Designing an antibody against steroid delta-isomerase

The target is steroid delta-isomerase from Burkholderiaceae: MPQGPDSAAMKATLLAYVERFNAGDAEGVAALYADDATVEDPVGTQPIVGKPAILAFYQHATALGARLEVVAPPRGSHGNAAALTFAVHARLEGRPARIDVTDIMTFGDDGKIRSMRAHWGPDDVHFV

The starting antibody Fv, with each chain numbered sequentially: VH: QVQLVQSGAEVKKPGASVKVSCKAFGYTFTDDIIHWVRQAPGQGLEWVGWIDPEDGETRYAQKFQGRVTMTRDTSISTAYMELSRLRSDDTAVYYCARSDVEDDELSQSWGQGTMVTVSS VL: DIQMTQSPSSVSASVGDRVTIACQASQYIYFFLNWYQQRPGKAPQLLIYKADSLASGVPSRFSGSGSGTDFTLTINSLQPEDFATYYCQQSYFDTSTFGGGTKLEIK

Here is the predicted structure of the unmutated complex.
Amino acid sequence: MPQGPDSAAMKATLLAYVERFNAGDAEGVAALYADDATVEDPVGTQPIVGKPAILAFYQHATALGARLEVVAPPRGSHGNAAALTFAVHARLEGRPARIDVTDIMTFGDDGKIRSMRAHWGPDDVHFV
Amino acid sequence: QVQLVQSGAEVKKPGASVKVSCKAFGYTFTDDIIHWVRQAPGQGLEWVGWIDPEDGETRYAQKFQGRVTMTRDTSISTAYMELSRLRSDDTAVYYCARSDVEDDELSQSWGQGTMVTVSS
Amino acid sequence: DIQMTQSPSSVSASVGDRVTIACQASQYIYFFLNWYQQRPGKAPQLLIYKADSLASGVPSRFSGSGSGTDFTLTINSLQPEDFATYYCQQSYFDTSTFGGGTKLEIK
């Protein structure tokens, strides 16, 4: 009686997220999300709701020239959630920087991302 | 100690160009971004742009795109800002500044400022 | 460029008062917001970086808060040396923008 994607399918979506982001494919990233999905980035801030707003968020983020580096294998679960741990390489305040992030994503029965919660705080921002 | 020393005051006519220098002391010049910020008399701060002295990469505020050029000479630890096609509303004090990060603690050094007066 | 709207443009207060100054970004900038103090005739000085981190040597009566688009600088128990102009600055992306400033005057 499987409901929603299995653990391996969720991991594949997390890796597709990284690949599409690094290719500058903001539309491809947004396509991984459900129409009514939410993005909370970082956790503790106002969520971005709905695919049009999520697309705009990723259009901005990919235009920055940021690059994501997976630093640990994705983790699945016995439920509808999976985790991705990665570094963001970008310029912040004009300076080369790295942000250490863990995304927790939940998935619907259609295999689309329903929510993304990015875990990083001010102390996870490092200038290089 | 860390110090940024800027070139002296300039008086220019409209249509001319000005090149302000900022010489760095007391740290490795290529380690930190140099920002340029201006302030017209009695007005607020306005960010002009930055240069990365390591590779010469620059970013400029949209308002100055096409009129400002930032360069550096790493052999003398000096950054430059050149503003062309001057007009009277470019009259301002121009500051260079750099940020230092040590043990995740941010500090800044500011030059003394260079007054540029644009008048006929 | 990201626009920074600062309010109020001026405020009158007495020594010992608590003052708050607001700053709003035109787009999401996470925590990447700095606050500066500028005394007349001096270069600006960094007070707060990353929205709520005090710069070295800054008294604890200064505090910052906020994230996303809405930020606040709070000065508790004003001292005579705090009468100055205060600026916010977004530092999120590879460009930067200052707010219009808030002049804090003695009442």
């Amino acid at each position: 009686m499987p409901q929603g994607p299995d653990s391996a399918a969720m991991k594949a979506t997390l890796l597709a997220y990284v690949e599409r982001f690094n290719a500058g494919d903001a539309e491809g990233v947004a396509a991984l999300y459900a129409d009514d999905a939410t993005v909370e980035d970082p956790v503790g801030t106002q969520p971005i709701v709905g695919k049009p707003a999520i697309l705009a968020f990723y259009q901005h983020a990919t235009a920055l020239g940021a690059r994501l580096e997976v630093v640990a294998p994705p983790r699945g679960s016995h439920g509808n959630a999976a985790a991705l741990t990665f570094a963001v390489h970008a310029r912040l305040e004009g300076r080369p920087a790295r942000i250490d992030v863990t995304d927790i994503m939940t998935f619907g029965d259609d295999g689309k991302i329903r929510s993304m919660r990015a875990h990083w705080g001010p102390d996870d921002v490092h200038f290089v | 100690q860390v110090q940024l020393v800027q070139s002296g005051a300039e008086v220019k006519k409209p249509g001319a160009s000005v090149k302000v220098s900022c010489k760095a002391f007391g740290y490795t010049f290529t380690d930190d971004i140099i920002h340029w910020v201006r302030q017209a008399p009695g007005q607020g701060l306005e960010w002009v742009g930055w240069i990365d002295p390591e590779d010469g990469e620059t970013r400029y505020a949209q308002k100055f795109q096409g009129r400002v050029t930032m360069t550096r000479d790493t052999s003398i630890s000096t950054a430059y800002m050149e503003l062309s096609r001057l007009r009277s509303d470019d009259t301002a004090v121009y500051y260079c500044a750099r940020s230092d990060v040590e043990d995740d603690e941010l500090s800044q050094s500011w030059g003394q400022g260079t007054m540029v007066t644009v008048s006929s | 460029d990201i626009q920074m709207t600062q309010s109020p443009s001026s405020v009158s207060a007495s020594v010992g008062d608590r003052v708050t100054i607001a700053c709003q970004a035109s787009q999401y900038i996470y925590f990447f917001l700095n606050w500066y103090q500028q005394r007349p005739g001096k270069a600006p000085q960094l007070l707060i970086y990353k929205a709520d981190s005090l710069a070295s040597g800054v008294p604890s009566r200064f505090s910052g808060s906020g994230s996303g688009t809405d930020f606040t600088l709070t000065i508790n128990s004003l001292q005579p040396e705090d009468f100055a102009t205060y600026y916010c600055q977004q530092s999120y992306f590879d460009t930067s923008t200052f707010g219009g400033g808030t002049k804090l005057e003695i009442k």

Nothing here is measured in a lab: the structures are computed, and each effect is called from how a structure prediction model rates the interface.

1. What does Y to D at light position 92 do? Result: a predicted gain, and the substitution is kept. In CDR-L3, the tyrosine rests against target L64, whereas the aspartate makes a backbone-to-backbone hydrogen bond with target E93. Heavy H35 also reaches target E93 and heavy D55 pairs with target R91, while light Q27 and Y28 lose hydrogen bonds. Since the new bond at position 92 uses the backbone, the smaller side chain may help by letting the loop settle differently.

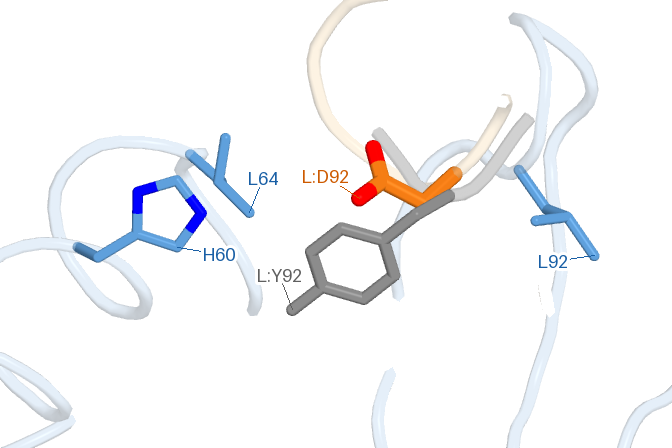
Y to D at light position 92, with the old side chain gray, the new one orange, and target H60, L64 and L92 blue. Only one of the repeated predictions is pictured each time, with dashes for its possible hydrogen bonds; a bond that most other predictions lack is treated as absent in the text.

2. How does Y to F at light position 30 fare? Result: the calculation disfavors it. This CDR-L1 ring still lies against target D41 and W120 and trades P42 for F57, but without its hydroxyl it loses the hydrogen bond to the D41 backbone. The new links from light D92 and heavy D55 also disappear, so the cost may extend beyond the hydroxyl.

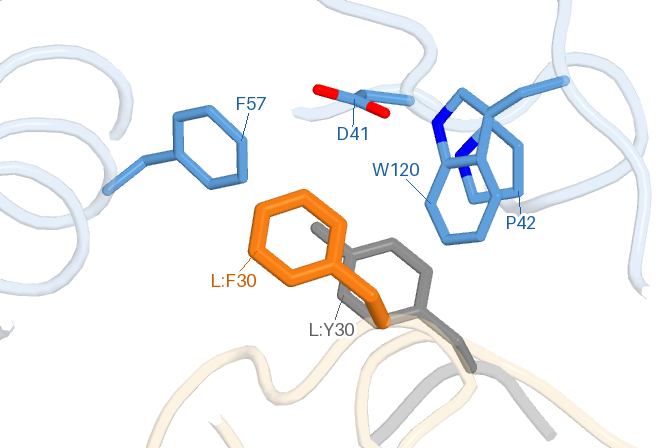
Y to F at light position 30, beside target D41, P42, F57 and W120.

3. What if Y to M at light position 28 accompanies Y to F at light position 30? Result: a predicted loss. Light position 28 only grazes the target with either side chain. Light F30 again lacks the bond to target D41, and the same links from light D92 and heavy D55 are missing.

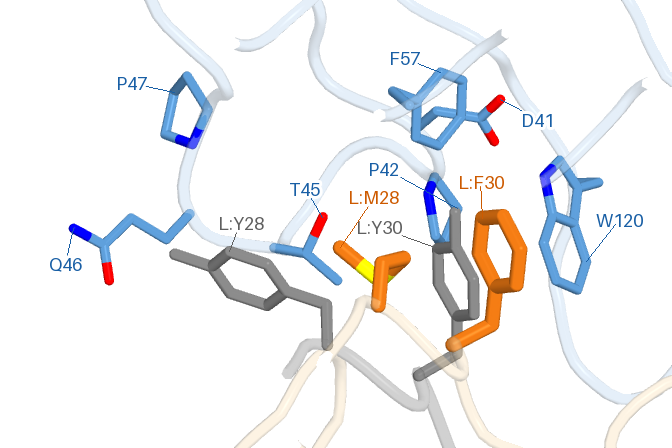
Y to M at light position 28 and Y to F at light position 30, near target D41, Q46, F57 and W120.

4. What about W to Y at heavy position 50 with K to I at light position 50? Result: the pair is disfavored. In CDR-H2, tryptophan covers target R91 and G94, but the smaller tyrosine reaches only G94. In CDR-L2, isoleucine sits against target P122 and V125, where lysine only skims P122. Heavy D55 and E57 also let go of target R91, which may outweigh the added packing, though neither substitution is tested alone.

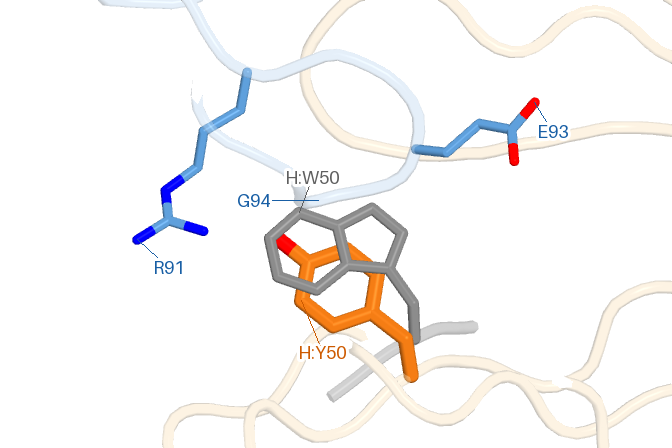
W to Y at heavy position 50, with target R91, E93 and G94.

5. What follows from F to G at light position 93? Result: a large predicted loss. The CDR-L3 phenylalanine nestles among target A90, R91, L92 and I99. Glycine makes a backbone hydrogen bond with target R91 but has no side chain to fill that space, suggesting that nonpolar packing matters more here than the extra bond.

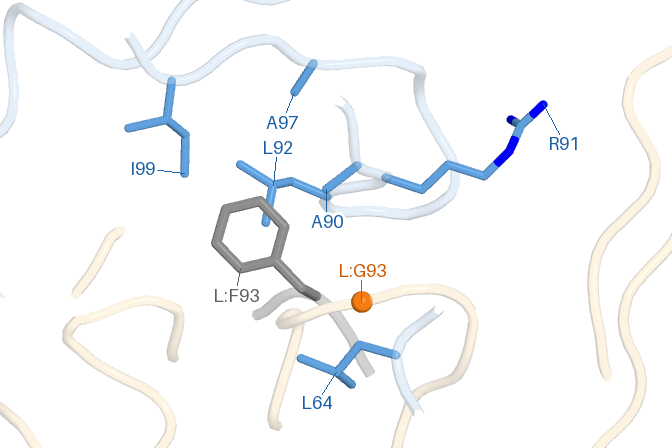
F to G at light position 93, among target A90, R91, L92 and I99.

6. How do I to K at heavy position 33 and Y to F at light position 30 work together? Result: the calculation strongly disfavors them. Beforehand, heavy I33 in CDR-H1 lies against target G94 and R95, and light Y30 bonds to target D41. The variant cannot be placed reliably, so its contacts are unknown. Lysine near the positive target R95 is a plausible problem, but its effect is not isolated.

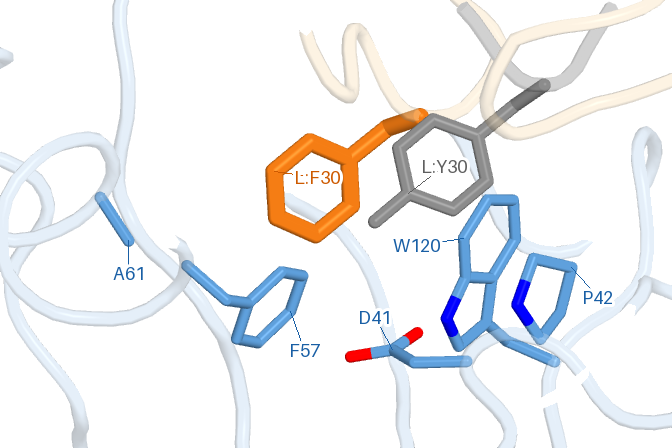
Y to F at light position 30, with target D41, P42, F57 and W120.

7. What happens with K to V at light position 50? Result: the predicted loss is large. Lysine just brushes target P122, and valine makes no consistent contact. Elsewhere, heavy D55 and E57 lose target R91 and the CDR-L1 hydrogen bonds rearrange. The local contacts do not explain so large an effect.

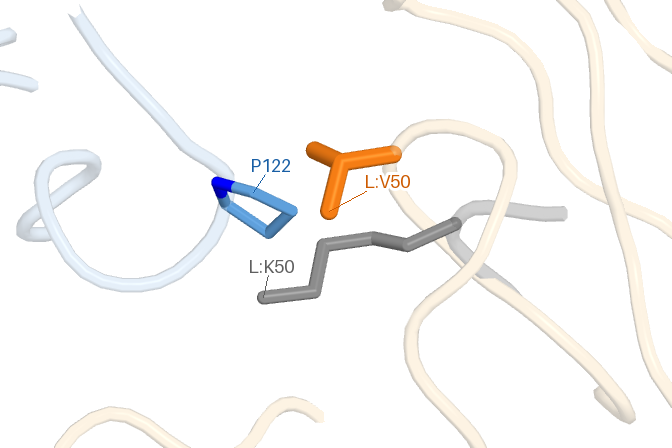
K to V at light position 50, near target P122.

8. How does I to M at heavy position 33 compare? Result: it is strongly disfavored. Isoleucine's packing against target G94 and R95 gives way to a complex the model cannot settle on. Methionine is also nonpolar, so the compact, branched shape of isoleucine may be what counts, which would fit the lysine variant too.

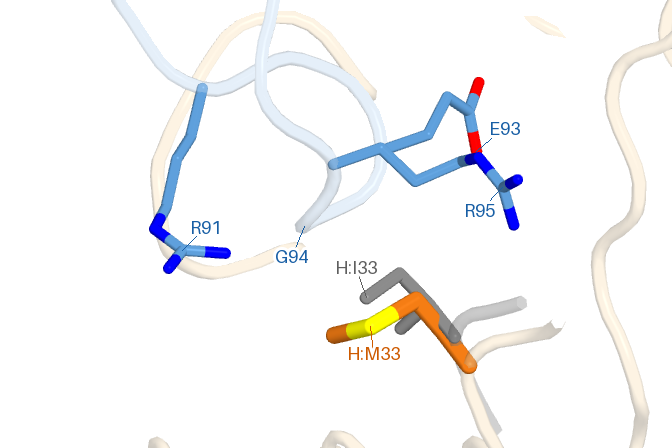
I to M at heavy position 33, with target R91, E93, G94 and R95.

9. What comes of D to G at heavy position 103 plus L to R at heavy position 106? Result: a predicted gain, and both join the best design so far. In CDR-H3, position 103 has no stable target contact before or after. Heavy L106 has none either, but arginine there forms a salt bridge with target E93. That charge pairing is a likely contributor, although glycine could also help by changing the loop's flexibility or charge.

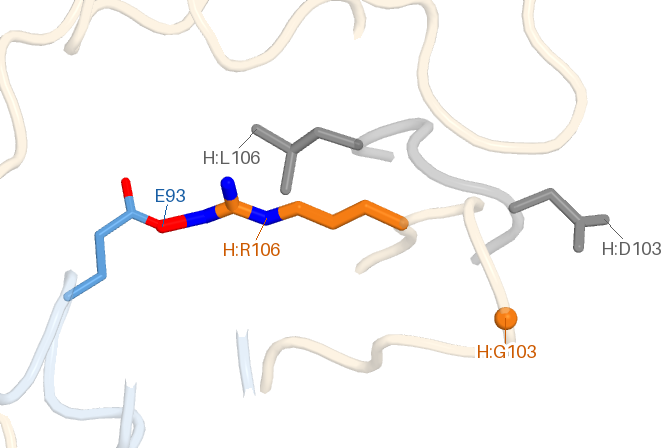
D to G at heavy position 103 and L to R at heavy position 106, with target E93.

10. What do D to P at heavy position 52 and Y to V at light position 30 do? Result: together they bring a large predicted loss. The CDR-H2 proline still touches target R91 but cannot keep aspartate's salt bridge. Valine contacts target P42 and W120 without tyrosine's bond to D41, and heavy H35 loses target E93. Either substitution, or both, could be responsible.

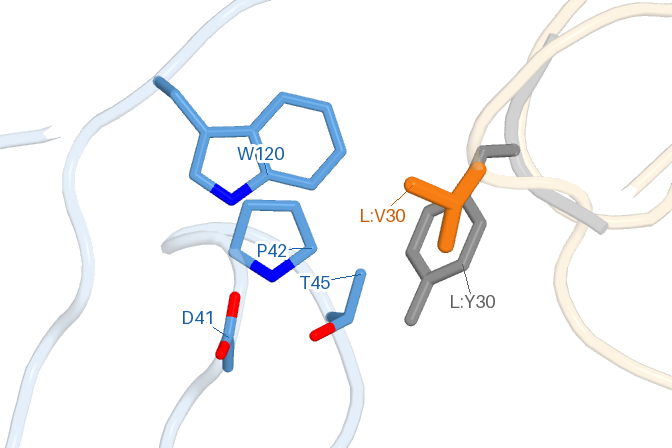
Y to V at light position 30, beside target D41, P42, T45 and W120.

11. What about E to K at heavy position 57 with R to K at heavy position 106? Result: the prediction is essentially unchanged, and neither is kept. Heavy K57 leans on target R91 as the glutamate does, and heavy K106 preserves the salt bridge with target E93. Either positive side chain seems to serve at heavy position 106.

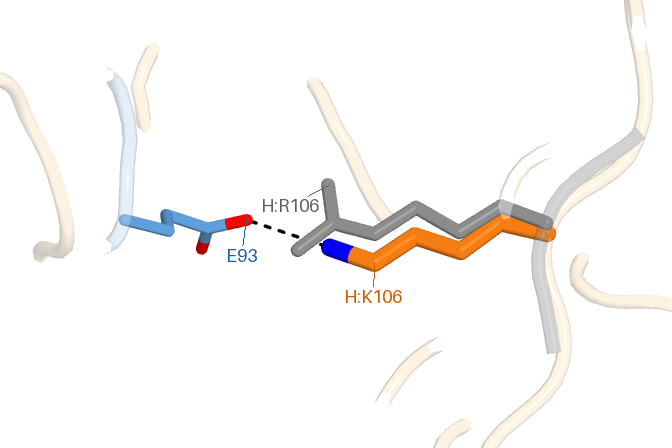
R to K at heavy position 106, with target E93.

12. How does D to Y at light position 92 fare in this setting? Result: the calculation strongly disfavors it. Tyrosine only grazes target H60, and the backbone bond with target E93 is gone. Neighboring light F93 leaves target R91 and I99 for L64, suggesting that the bulky ring shifts CDR-L3.

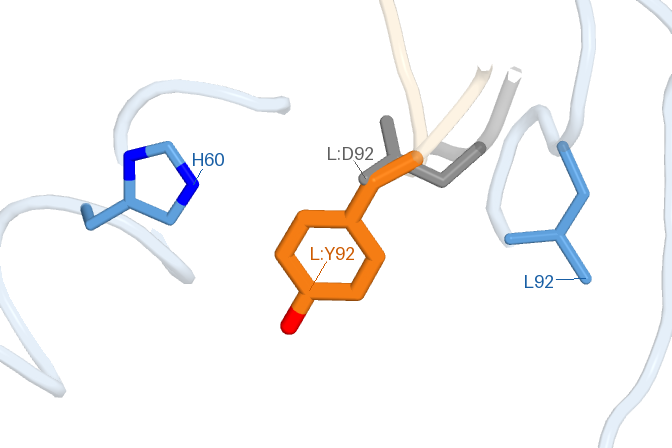
D to Y at light position 92, near target H60 and L92.

13. What if Y to F at light position 30 is paired with S to A at light position 91? Result: a predicted loss. Each substitution removes a hydroxyl and its hydrogen bond, from light Y30 to target D41 and from light S91 to target E93. Both new side chains still touch the target, but CDR-H2 contacts with target R91 thin out. Alanine's share of the loss cannot be separated.

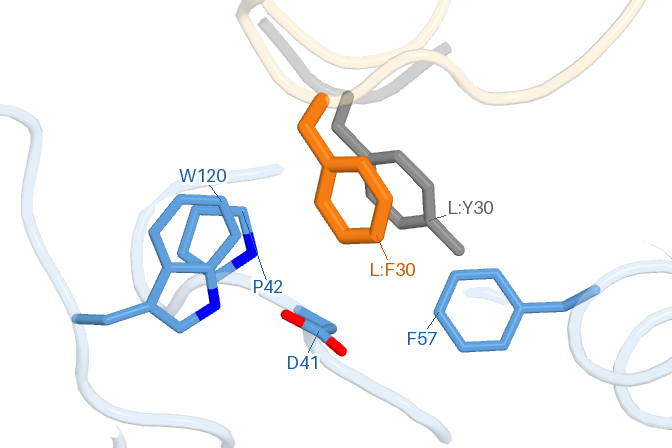
Y to F at light position 30, with the old binder laid onto the new pose, beside target D41, P42, F57 and W120.

14. What does N to R at light position 34 bring? Result: a large predicted loss. The CDR-L1 asparagine hydrogen bonds to target E93, while the arginine variant yields no trustworthy placement. Its charge should suit a glutamate, so the long side chain may simply lack room.

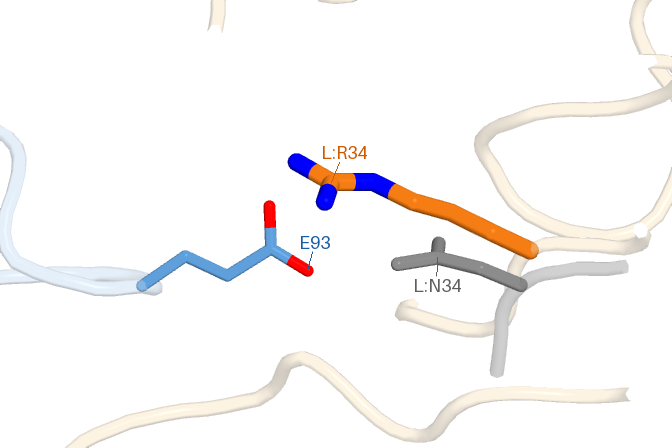
N to R at light position 34, with the variant laid onto the earlier design's pose, near target E93.

15. What happens with F to P at light position 31? Result: the calculation favors it, and it is carried forward. Phenylalanine touches target W120 and P122, and proline keeps only P122. Light Y30 moves onto target P122, giving up D41, P42 and T45, while light F32 picks up target V125. Proline's restricted backbone may steer CDR-L1 into an arrangement that does not need the bond to target D41.

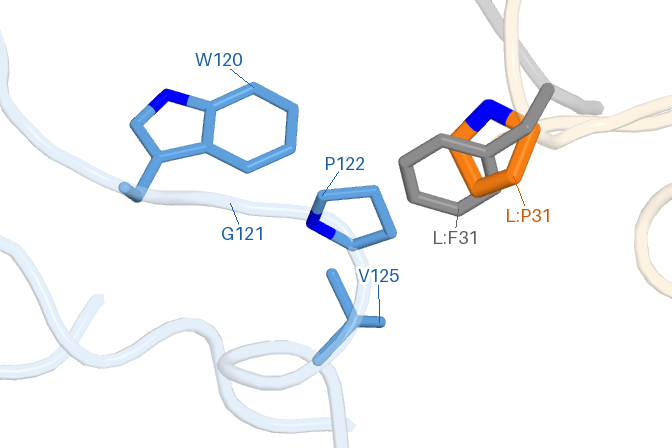
F to P at light position 31, with target W120, G121, P122 and V125.

16. How does D to F at light position 92 compare? Result: it is strongly disfavored. Phenylalanine makes only glancing contact with target H60 and L64 and loses the backbone bond to E93. Light F93 takes over that bond but leaves target R91, and light D94 loses target H60 and L64. As with tyrosine, a ring here appears to displace its neighbors.

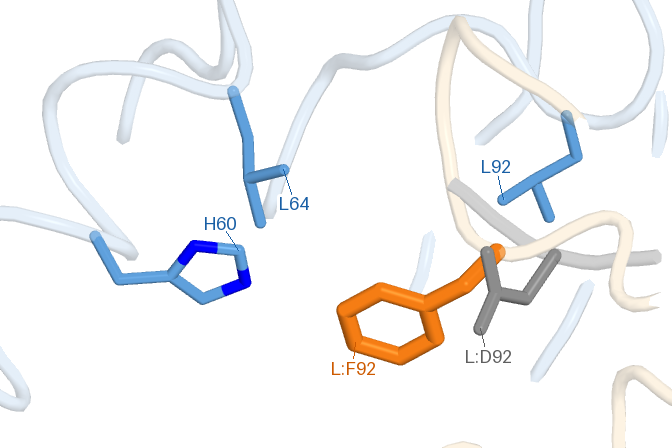
D to F at light position 92, near target H60, L64 and L92.

The best design overall is variant 15, a large predicted gain over the start. It carries heavy G103 and R106 and light P31 and D92.

Its sequence: VH: QVQLVQSGAEVKKPGASVKVSCKAFGYTFTDDIIHWVRQAPGQGLEWVGWIDPEDGETRYAQKFQGRVTMTRDTSISTAYMELSRLRSDDTAVYYCARSDVEGDERSQSWGQGTMVTVSS VL: DIQMTQSPSSVSASVGDRVTIACQASQYIYPFLNWYQQRPGKAPQLLIYKADSLASGVPSRFSGSGSGTDFTLTINSLQPEDFATYYCQQSDFDTSTFGGGTKLEIK

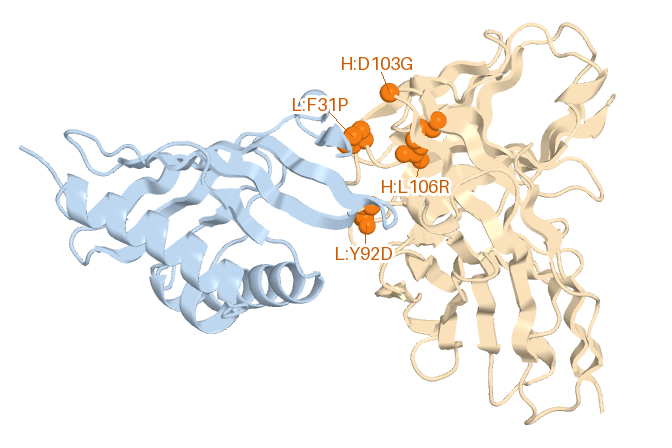
The final complex, with the target pale blue, the binder pale orange, and side chains that differ from the start as orange spheres.

The predictions favor a binder that surrounds the target stretch from R91 to R95. Target E93 takes a positive side chain at heavy position 106, hydrogen bonds from light N34 and S91, and bonds to its backbone from heavy H35 and light D92. The flanking arginines take acidic partners: heavy D52 and D55 for target R91, and heavy D32 for target R95.

For packing, the calculation favors branched I33 and broad W50 on the heavy chain, and an aromatic light F93 against target A90, R91, L92 and I99. In CDR-L1, it prefers proline to phenylalanine at light position 31, beside target P122, with light F32 covering target L92, W120 and V125.

The clearest things to avoid are an aromatic ring at light position 92, glycine at light 93, arginine at light 34, valine at light 50 and methionine at heavy 33. Every variant that replaces light Y30 is also disfavored, though all precede the proline next door. Even a conservative substitution can shift contacts across both chains, so each is best judged by the whole predicted interface.